Antibody Fv design against a Psychrobacter RelE/ParE family toxin

The starting design was an antibody Fv that lay across the helices of a type II toxin-antitoxin system RelE/ParE family toxin from an unclassified Psychrobacter.

Target: MSFRLLISEQAEQDMIELAHWYESQQVGLGNRFIDELENTFKIIQNTPQIYVVVYRDVRRGLLRKFPVMVLYLIDNHTIQVIAIMHASRNPLRWQDRVDV

Starting design: VH: QVQLQQSGPELVRPGASVKISCKASGYTNIDGKMNWVKQRPGQGLEWIGWINTDNGDTKYNEKFKGKATLTVDKSSSTAFMQLSSLTSEDSAVYFCATQGLIKRLYWGQGTTVTVSS VL: DIVMTQAAFSNPVTLGTSASISCRSSKSLVSDKGYNSLYWYLQRPGQSPQLLIYRGSLLMSGVPDRFSGSGSGTDFALRISRVEAEDVGVYYCGQALDDSFTFGTGTKLELK

This is the structural model for those sequences.
């Protein structure tokens, strides 16, 4: 049974910025990043608890071919993506998105 | 792979109704929106509306209110569009298109509806 | 309602030369987050539309780099350098700024 996948405005902006950056580094790299991101979302929807909790209830998924993490919550058959960031980024860059 | 399979061609008489089906497979359902688009021969694309396949919510292009009715069978993940009171203006190819990340549309193969006396 | 305007035909082009297709929106397509909610599709005869460019200038995977998108706000262009025979078809711009879609009227790319 697949979970519903919701992406916040900030997480969508994260993805847009990463896609733009990757495309500026190499033509086509932005779209390849999007493809791997979609694959990671499929993994999360199929097995929502597959990735470990890293801060409160936030789970941290990792893309296979990019140094990018997907930060998400699980609630009532809904997956909420709160951040999509370089895996080495300072946790303070996203932790305040859950302290609301 | 994400694939959308639509029902086959329809030949119908004026004044009748027709119901077209669309089933998505291999796709993660981000926001759950299934869009429908009309294209008359030699003409452009007209957005009809979407249905949320998770909860049945709809949004319609005002032009198609009263003409098109969108429904979903949640158990089979099959979306339907019914066109009522058919006229020759309804003769077209109708596409379903699932909405994914970045609002990318994944399109079905199209269903040709021909309204003929 | 947002209106998307395209000329029905491009200027005819010779194989190997450049083509440019314009799209104008009645309203700025710049989102609150600063991206253009503008898409370019190619439709070949008997096929579903193919997304080429999203967000005005980002190419979809597998789209040749001779395709490029430019513009911002209300004025956009799709440029094809070194047109090939496989590029023939109808090009649609589309917007998805609101919780809906609006397509341009389509521009047919013609070869001389």
């Amino acid at each position: 049974m697949s979970f519903r996948l919701l992406i916040s405005e900030q997480a969508e902006q994260d993805m847009i910025e990463l896609a733009h950056w990757y495309e500026s580094q190499q033509v086509g790299l932005g779209n390849r990043f999007i493809d791997e991101l979609e694959n990671t979302f499929k993994i999360i929807q199929n097995t929502p608890q597959i990735y470990v909790v890293v801060y409160r209830d936030v789970r941290r998924g990792l893309l296979r071919k990019f140094p990018v993490m997907v930060l998400y919550l699980i609630d009532n058959h809904t997956i909420q993506v709160i951040a999509i960031m370089h895996a080495s980024r300072n946790p303070l860059r996203w932790q305040d998105r859950v302290d609301v | 792979q994400v694939q959308l399979q639509q029902s086959g061609p329809e030949l119908v008489r004026p004044g009748a109704s027709v119901k077209i089906s669309c089933k998505a497979s291999g796709y993660t359902n981000i926001d759950g929106k299934m869009n429908w688009v009309k294209q008359r021969p030699g003409q452009g694309l007209e957005w009809i509306g979407w249905i949320n396949t998770d909860n049945g919510d709809t949004k319609y292009n005002e032009k198609f209110k009263g003409k098109a009715t969108l429904t979903v069978d949640k158990s089979s993940s099959t979306a339907f569009m019914q066109l009522s009171s058919l006229t020759s203006e309804d003769s077209a190819v109708y596409f379903c298109a699932t909405q994914g990340l970045i609002k990318r549309l994944y399109w079905g193969q199209g269903t040709t509806v021909t309204v003929s006396s | 309602d947002i209106v998307m305007t395209q000329a029905a035909f491009s200027n005819p082009v010779t194989l190997g030369t450049s083509a440019s297709i314009s799209c104008r929106s009645s309203k700025s397509l710049v989102s609150d987050k600063g991206y253009n909610s503008l898409y370019w599709y190619l439709q070949r005869p008997g096929q579903s539309p193919q997304l080429l460019i999203y967000r005005g200038s980002l190419l979809m995977s597998g789209v040749p780099d001779r395709f490029s998108g430019s513009g911002s706000g209300t004025d956009f262009a799709l440029r094809i350098s070194r047109v090939e025979a496989e590029d023939v078809g109808v090009y649609y711009c589309g917007q998805a700024l609101d919780d809906s879609f609006t397509f341009g009227t389509g521009t047919k790319l013609e070869l001389k």

HC and LC mark the binder's heavy and light chains, each numbered sequentially; residues without either prefix belong to the target. All structures and outcomes were computed predictions for the interface, not measurements.

In CDR-H3, HC L101 sat among I7, M15, L37, E38 and F41, while HC I102 touched M15. In CDR-L2, LC R55 formed a salt bridge with E12, LC L58 lay against H20 and E23, and the next residues met N31. Each trial was compared with the template, the best design up to that point.

1. When HC L101->I was introduced, predicted binding loosened. Leucine had filled a largely hydrophobic patch around M15, L37 and F41, but isoleucine could not be placed reliably. Branching closer to the backbone may have suited this patch less well. The template was unchanged.

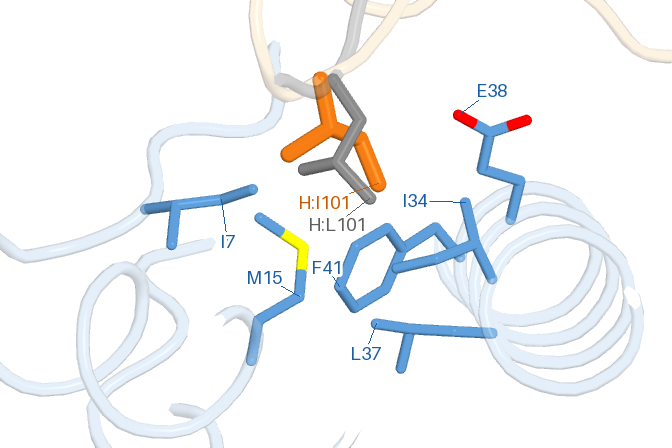
HC L101->I near target I7, M15, I34, L37, E38 and F41, with the old side chain gray, the new one orange and the target blue. The close-ups each come from a single predicted structure, whose polar contacts are dashed; the text counts only contacts that most of the models share.

2. Where LC R55->Y/LC M60->L was made, predicted affinity climbed. Tyrosine gave up the E12 salt bridge, kept I16, and added packing and a backbone hydrogen bond with H20. LC L60 only grazed N31, where methionine had made a backbone hydrogen bond, and HC I102 reached I34. An aromatic ring plausibly suited the I16/H20 surface, though neither replacement was tested alone. This became the template.

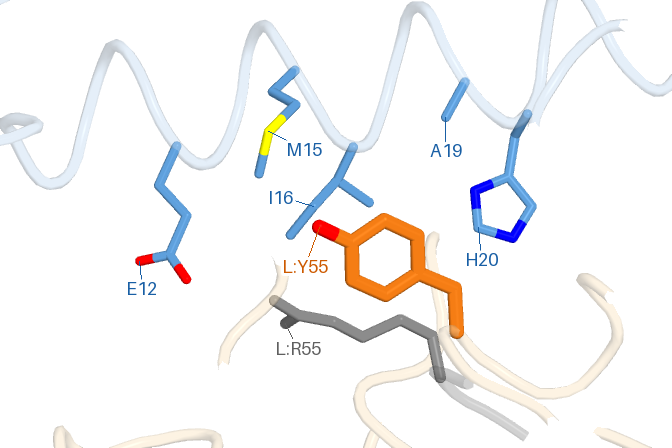
LC R55->Y with target E12, M15, I16, A19 and H20.

3. Following LC L58->I/LC L60->M, the modelled complex was much more stable. Isoleucine kept A19, H20 and E23 and also reached G30 and N31, apparently bridging two helices. The restored methionine, like leucine, only brushed N31. HC L101 gained a backbone hydrogen bond to E38, and HC R104 engaged N31 and I34. The contacts suggested a better fit at LC 58, but the replacements came together, and both were carried forward.

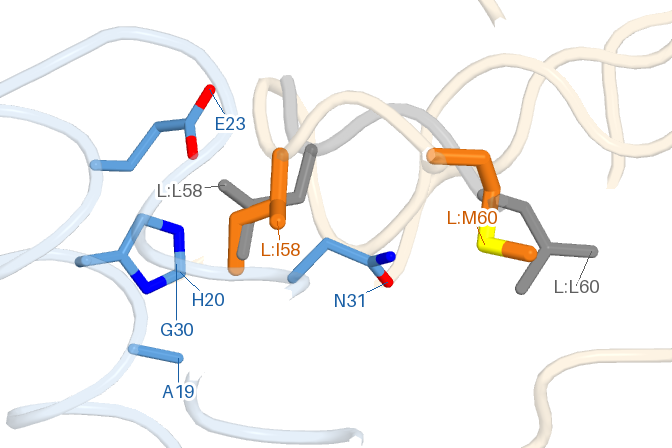
LC L58->I/LC L60->M with target A19, H20, E23, G30 and N31.

4. Per the model, binding after HC R104->M/LC Y55->R moved sharply downward, and neither new residue had a dependable position. HC R104 had formed salt bridges with D35 and E38 and a hydrogen bond to N31, which a methionine side chain could not reproduce. The ring against I16 and H20 was also gone. Either loss could have mattered, and the pair was dropped.

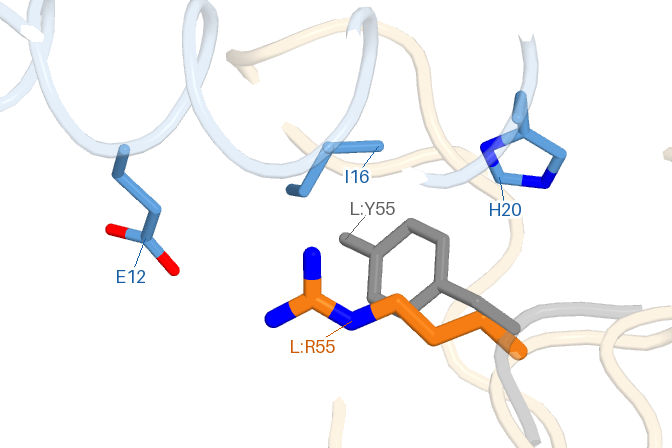
LC Y55->R laid onto the template's pose, with target E12, I16 and H20.

5. With HC Y106->L/LC Y54->E, predicted binding weakened. Glutamate at framework position LC 54 kept the hydrogen bond to N31 but lost the ring's packing, and HC 106 lost its light touch on E38. The pose shifted: LC S57 gained a hydrogen bond to H20, but HC L101 left I34 and L37, and HC I30 left F41. Poorer hydrophobic coverage was a likely cost, and the template stayed.

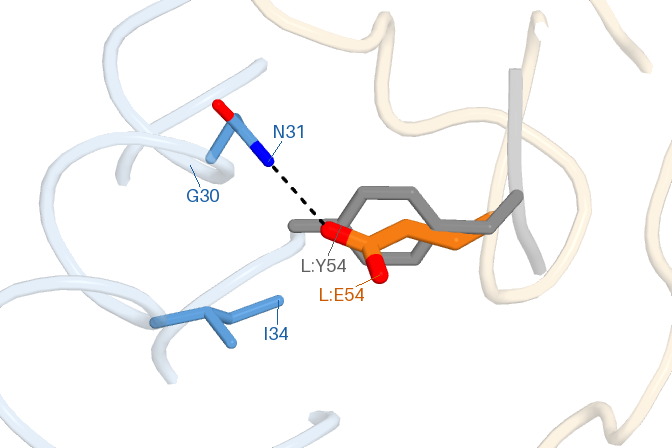
LC Y54->E with target G30, N31 and I34.

6. The LC S61->K variant was predicted to lose affinity. Serine had skimmed N31 and D35; lysine skimmed only N31 and formed no salt bridge with the aspartate. LC Y54 gained I34, but HC L101 lost it, and HC I30 lost E38 and F41. The longer side chain may have nudged the Fv out of position. Serine was retained.

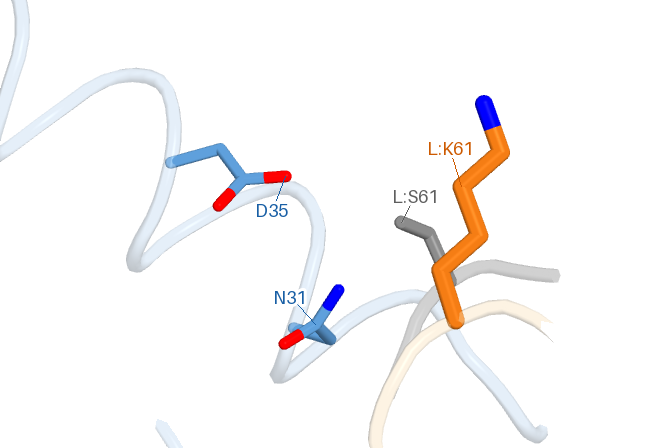
LC S61->K with target N31 and D35.

7. When HC L101->I/LC Y55->H was introduced, modelled binding loosened. This time isoleucine kept all of leucine's contacts. Histidine packed and hydrogen-bonded with H20 but missed I16, while LC I58 lost A19 and G30. LC K33 picked up E9, E12 and I16. The smaller ring may have covered the helix less well, though the two effects could not be separated. Neither replacement was kept.

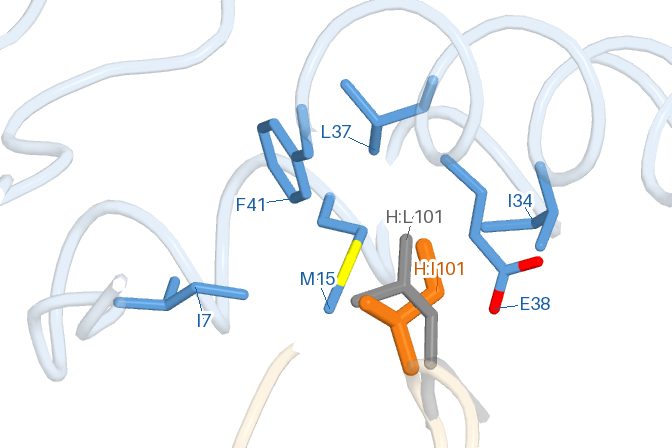
HC L101->I with target I7, M15, I34, L37, E38 and F41.

8. Where HC I30->T was made, predicted affinity was roughly preserved. This CDR-H1 residue exchanged packing on E38 and F41 for Q45, and HC Y27 moved against E38. The loop appeared able to compensate for a smaller, more polar side chain. The template kept isoleucine.

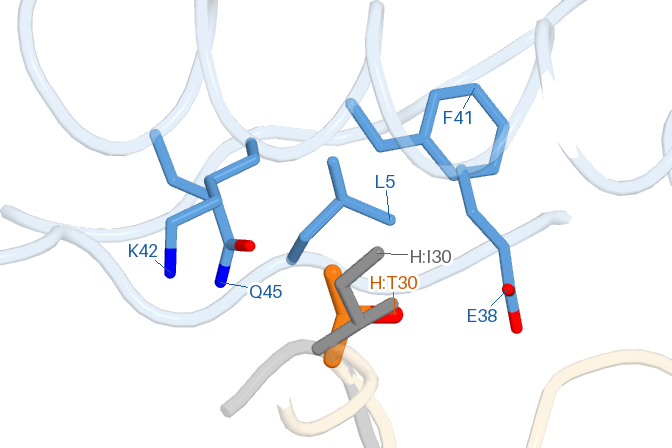
HC I30->T with target L5, E38, F41, K42 and Q45.

9. Following HC Y106->Q, the computed complex was less stable. Tyrosine had only just reached E38, and glutamine made no lasting contact. HC L101 lost I34, L37 and its backbone hydrogen bond to E38. As HC L101 had also loosened in trial 5, the ring may have supported the CDR-H3 conformation. Tyrosine stayed.

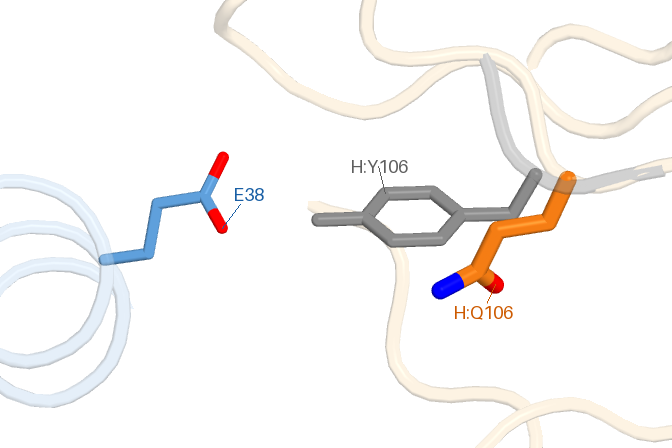
HC Y106->Q with target E38.

10. Per the model, binding after LC Y54->R moved steeply downward. Tyrosine had both packed against N31 and hydrogen-bonded to it, whereas arginine found no reliable placement. Together with trial 5, this suggested that the site preferred a neutral ring to a flexible, charged side chain. The replacement was discarded.

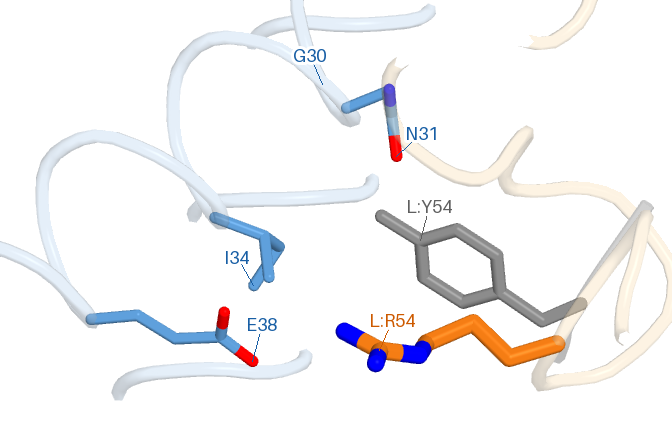
LC Y54->R with target G30, N31, I34 and E38.

11. With HC I102->W/LC Y35->S, predicted binding weakened greatly, and both positions were left unresolved. HC I102 had fitted against M15 and I34, and LC Y35 had covered I16, E17 and H20. Tryptophan may have crowded the first site, serine may have left the second bare, or both. The template was unchanged.

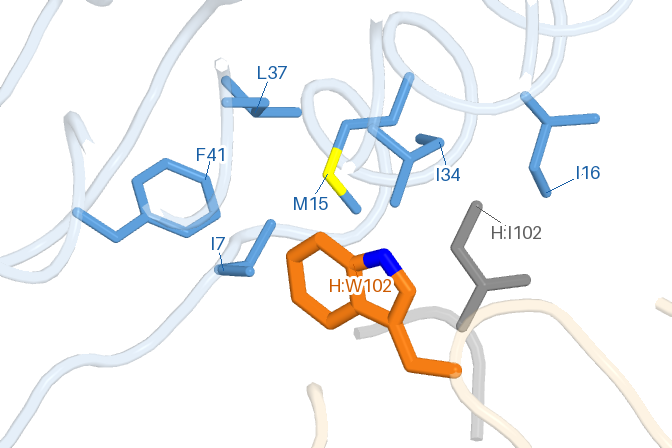
HC I102->W with target I7, M15, I16, I34, L37 and F41.

12. The LC I58->S variant was predicted to lose much of its affinity. Serine held none of isoleucine's contacts with A19, H20, E23, G30 and N31. LC Y54 lost its hydrogen bond to N31 and LC Y55 lost H20, although HC Y106 gained a hydrogen bond to E38. Nonpolar bulk here seemed to seat the neighbouring residues too, and isoleucine remained.

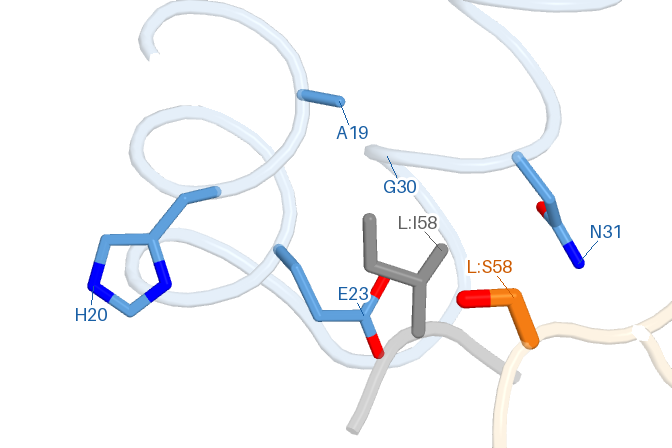
LC I58->S with target A19, H20, E23, G30 and N31.

13. When LC Y55->F was introduced, predicted binding loosened. Phenylalanine still packed on I16 and H20, but the backbone hydrogen bond with H20 disappeared, and HC L101 lost I34. Since the two side chains differ only by a hydroxyl, that group probably helped fix the ring in place. Tyrosine was kept.

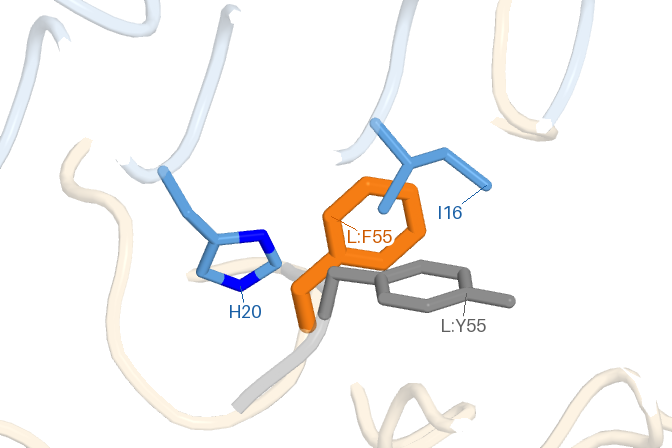
LC Y55->F with target I16 and H20.

14. Where LC N36->A was made, modelled affinity climbed. Neither residue at this CDR-L1 position made sustained contact with the target, so the contacts did not explain the gain. An indirect effect on loop shape beside LC Y35 was possible. This became the template.

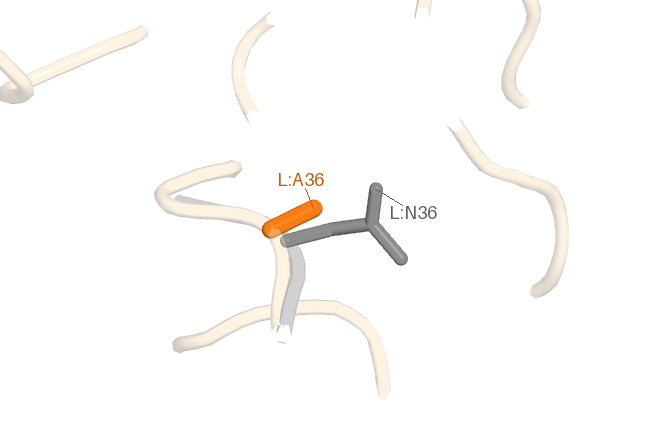
LC N36->A, with no target residue close enough to be drawn.

15. Following HC L101->T/LC Y55->R, the predicted complex was far less stable, with no trustworthy placement for either residue. Threonine offered a shorter, polar side chain where leucine had spanned M15, I34, L37, E38 and F41, and arginine again displaced the ring at I16 and H20. Both could have contributed, and neither was carried forward.

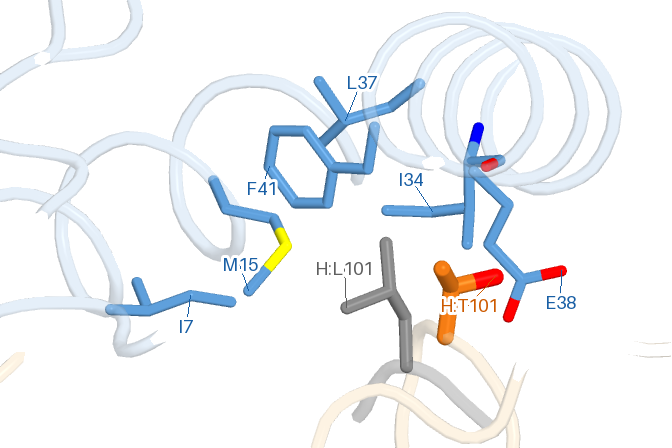
HC L101->T laid onto the template's pose, with target I7, M15, I34, L37, E38 and F41.

16. Per the model, binding after HC T28->Q moved neither clearly up nor down. Threonine had packed on K42; glutamine only brushed S2 and K42, while HC I30 gained contact with K42. This edge of the interface seemed tolerant, and the template stayed.

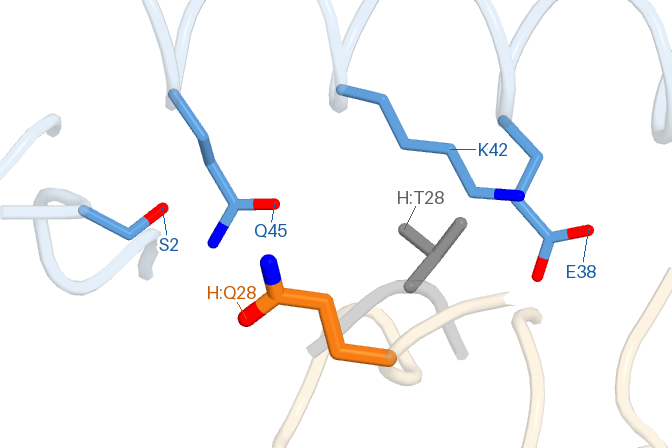
HC T28->Q with target S2, E38, K42 and Q45.

17. With HC T28->Q/HC D54->Q, predicted binding held about steady. HC Q28 again grazed K42, which HC Y27 and HC I30 now packed against. HC D54, in CDR-H2, no longer had the salt bridge to R4 seen in the starting design, and glutamine made no stable contact either, so there was probably little to lose. The pair was not adopted.

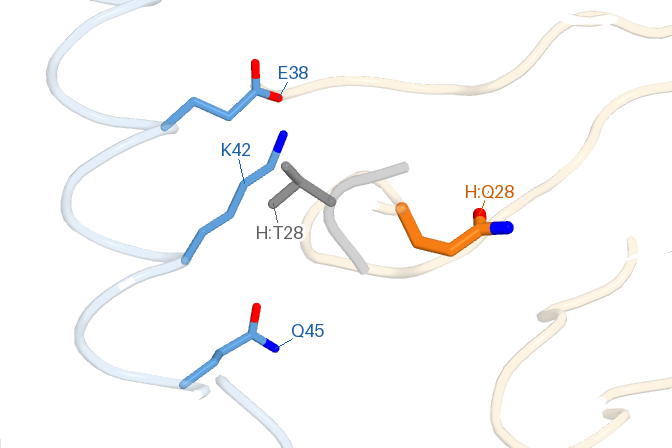
HC T28->Q with target E38, K42 and Q45.

The best design overall came from trial 14 and differed from the start by LC N36->A/LC R55->Y/LC L58->I. It was predicted to bind far better, with a confidently modelled interface.

Final design: VH: QVQLQQSGPELVRPGASVKISCKASGYTNIDGKMNWVKQRPGQGLEWIGWINTDNGDTKYNEKFKGKATLTVDKSSSTAFMQLSSLTSEDSAVYFCATQGLIKRLYWGQGTTVTVSS VL: DIVMTQAAFSNPVTLGTSASISCRSSKSLVSDKGYASLYWYLQRPGQSPQLLIYYGSILMSGVPDRFSGSGSGTDFALRISRVEAEDVGVYYCGQALDDSFTFGTGTKLELK

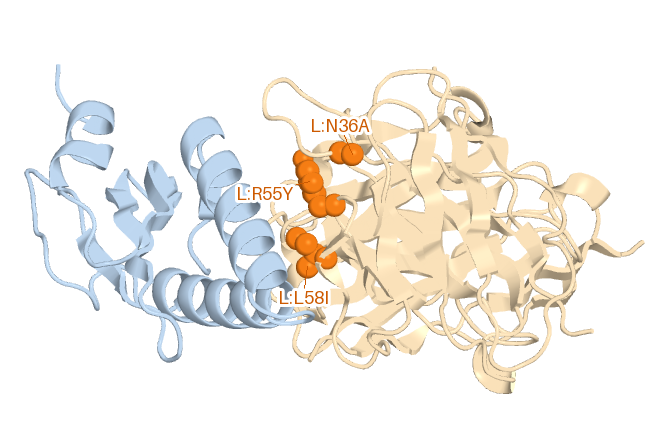
The final complex, with the target pale blue, the binder pale orange and side chains that differ from the start as orange spheres.

Against this target, the predictions favored nonpolar packing across two helices, supported by hydrogen bonds. The patch of M15, I34, L37 and F41 was best served by leucine at HC 101, beside isoleucine at HC 102. The surface from I16 to N31 favored isoleucine at LC 58 and tyrosines at LC 54 and LC 55, where both packing and hydrogen bonding appeared useful. HC R104 paired with acidic D35 and E38, and LC Y35 covered I16, E17 and H20, though neither was varied alone. Tyrosine at HC 106 and alanine at LC 36 seemed to help indirectly, while HC 28, HC 30 and HC 54 tolerated the replacements tried.

The predictions argued against charged residues at LC 54, lysine at LC 61, serine at LC 58 and loss of the LC 55 hydroxyl. Designs with beta-branched residues at HC 101 or tryptophan at HC 102 also fared worse, although most of these carried a second replacement.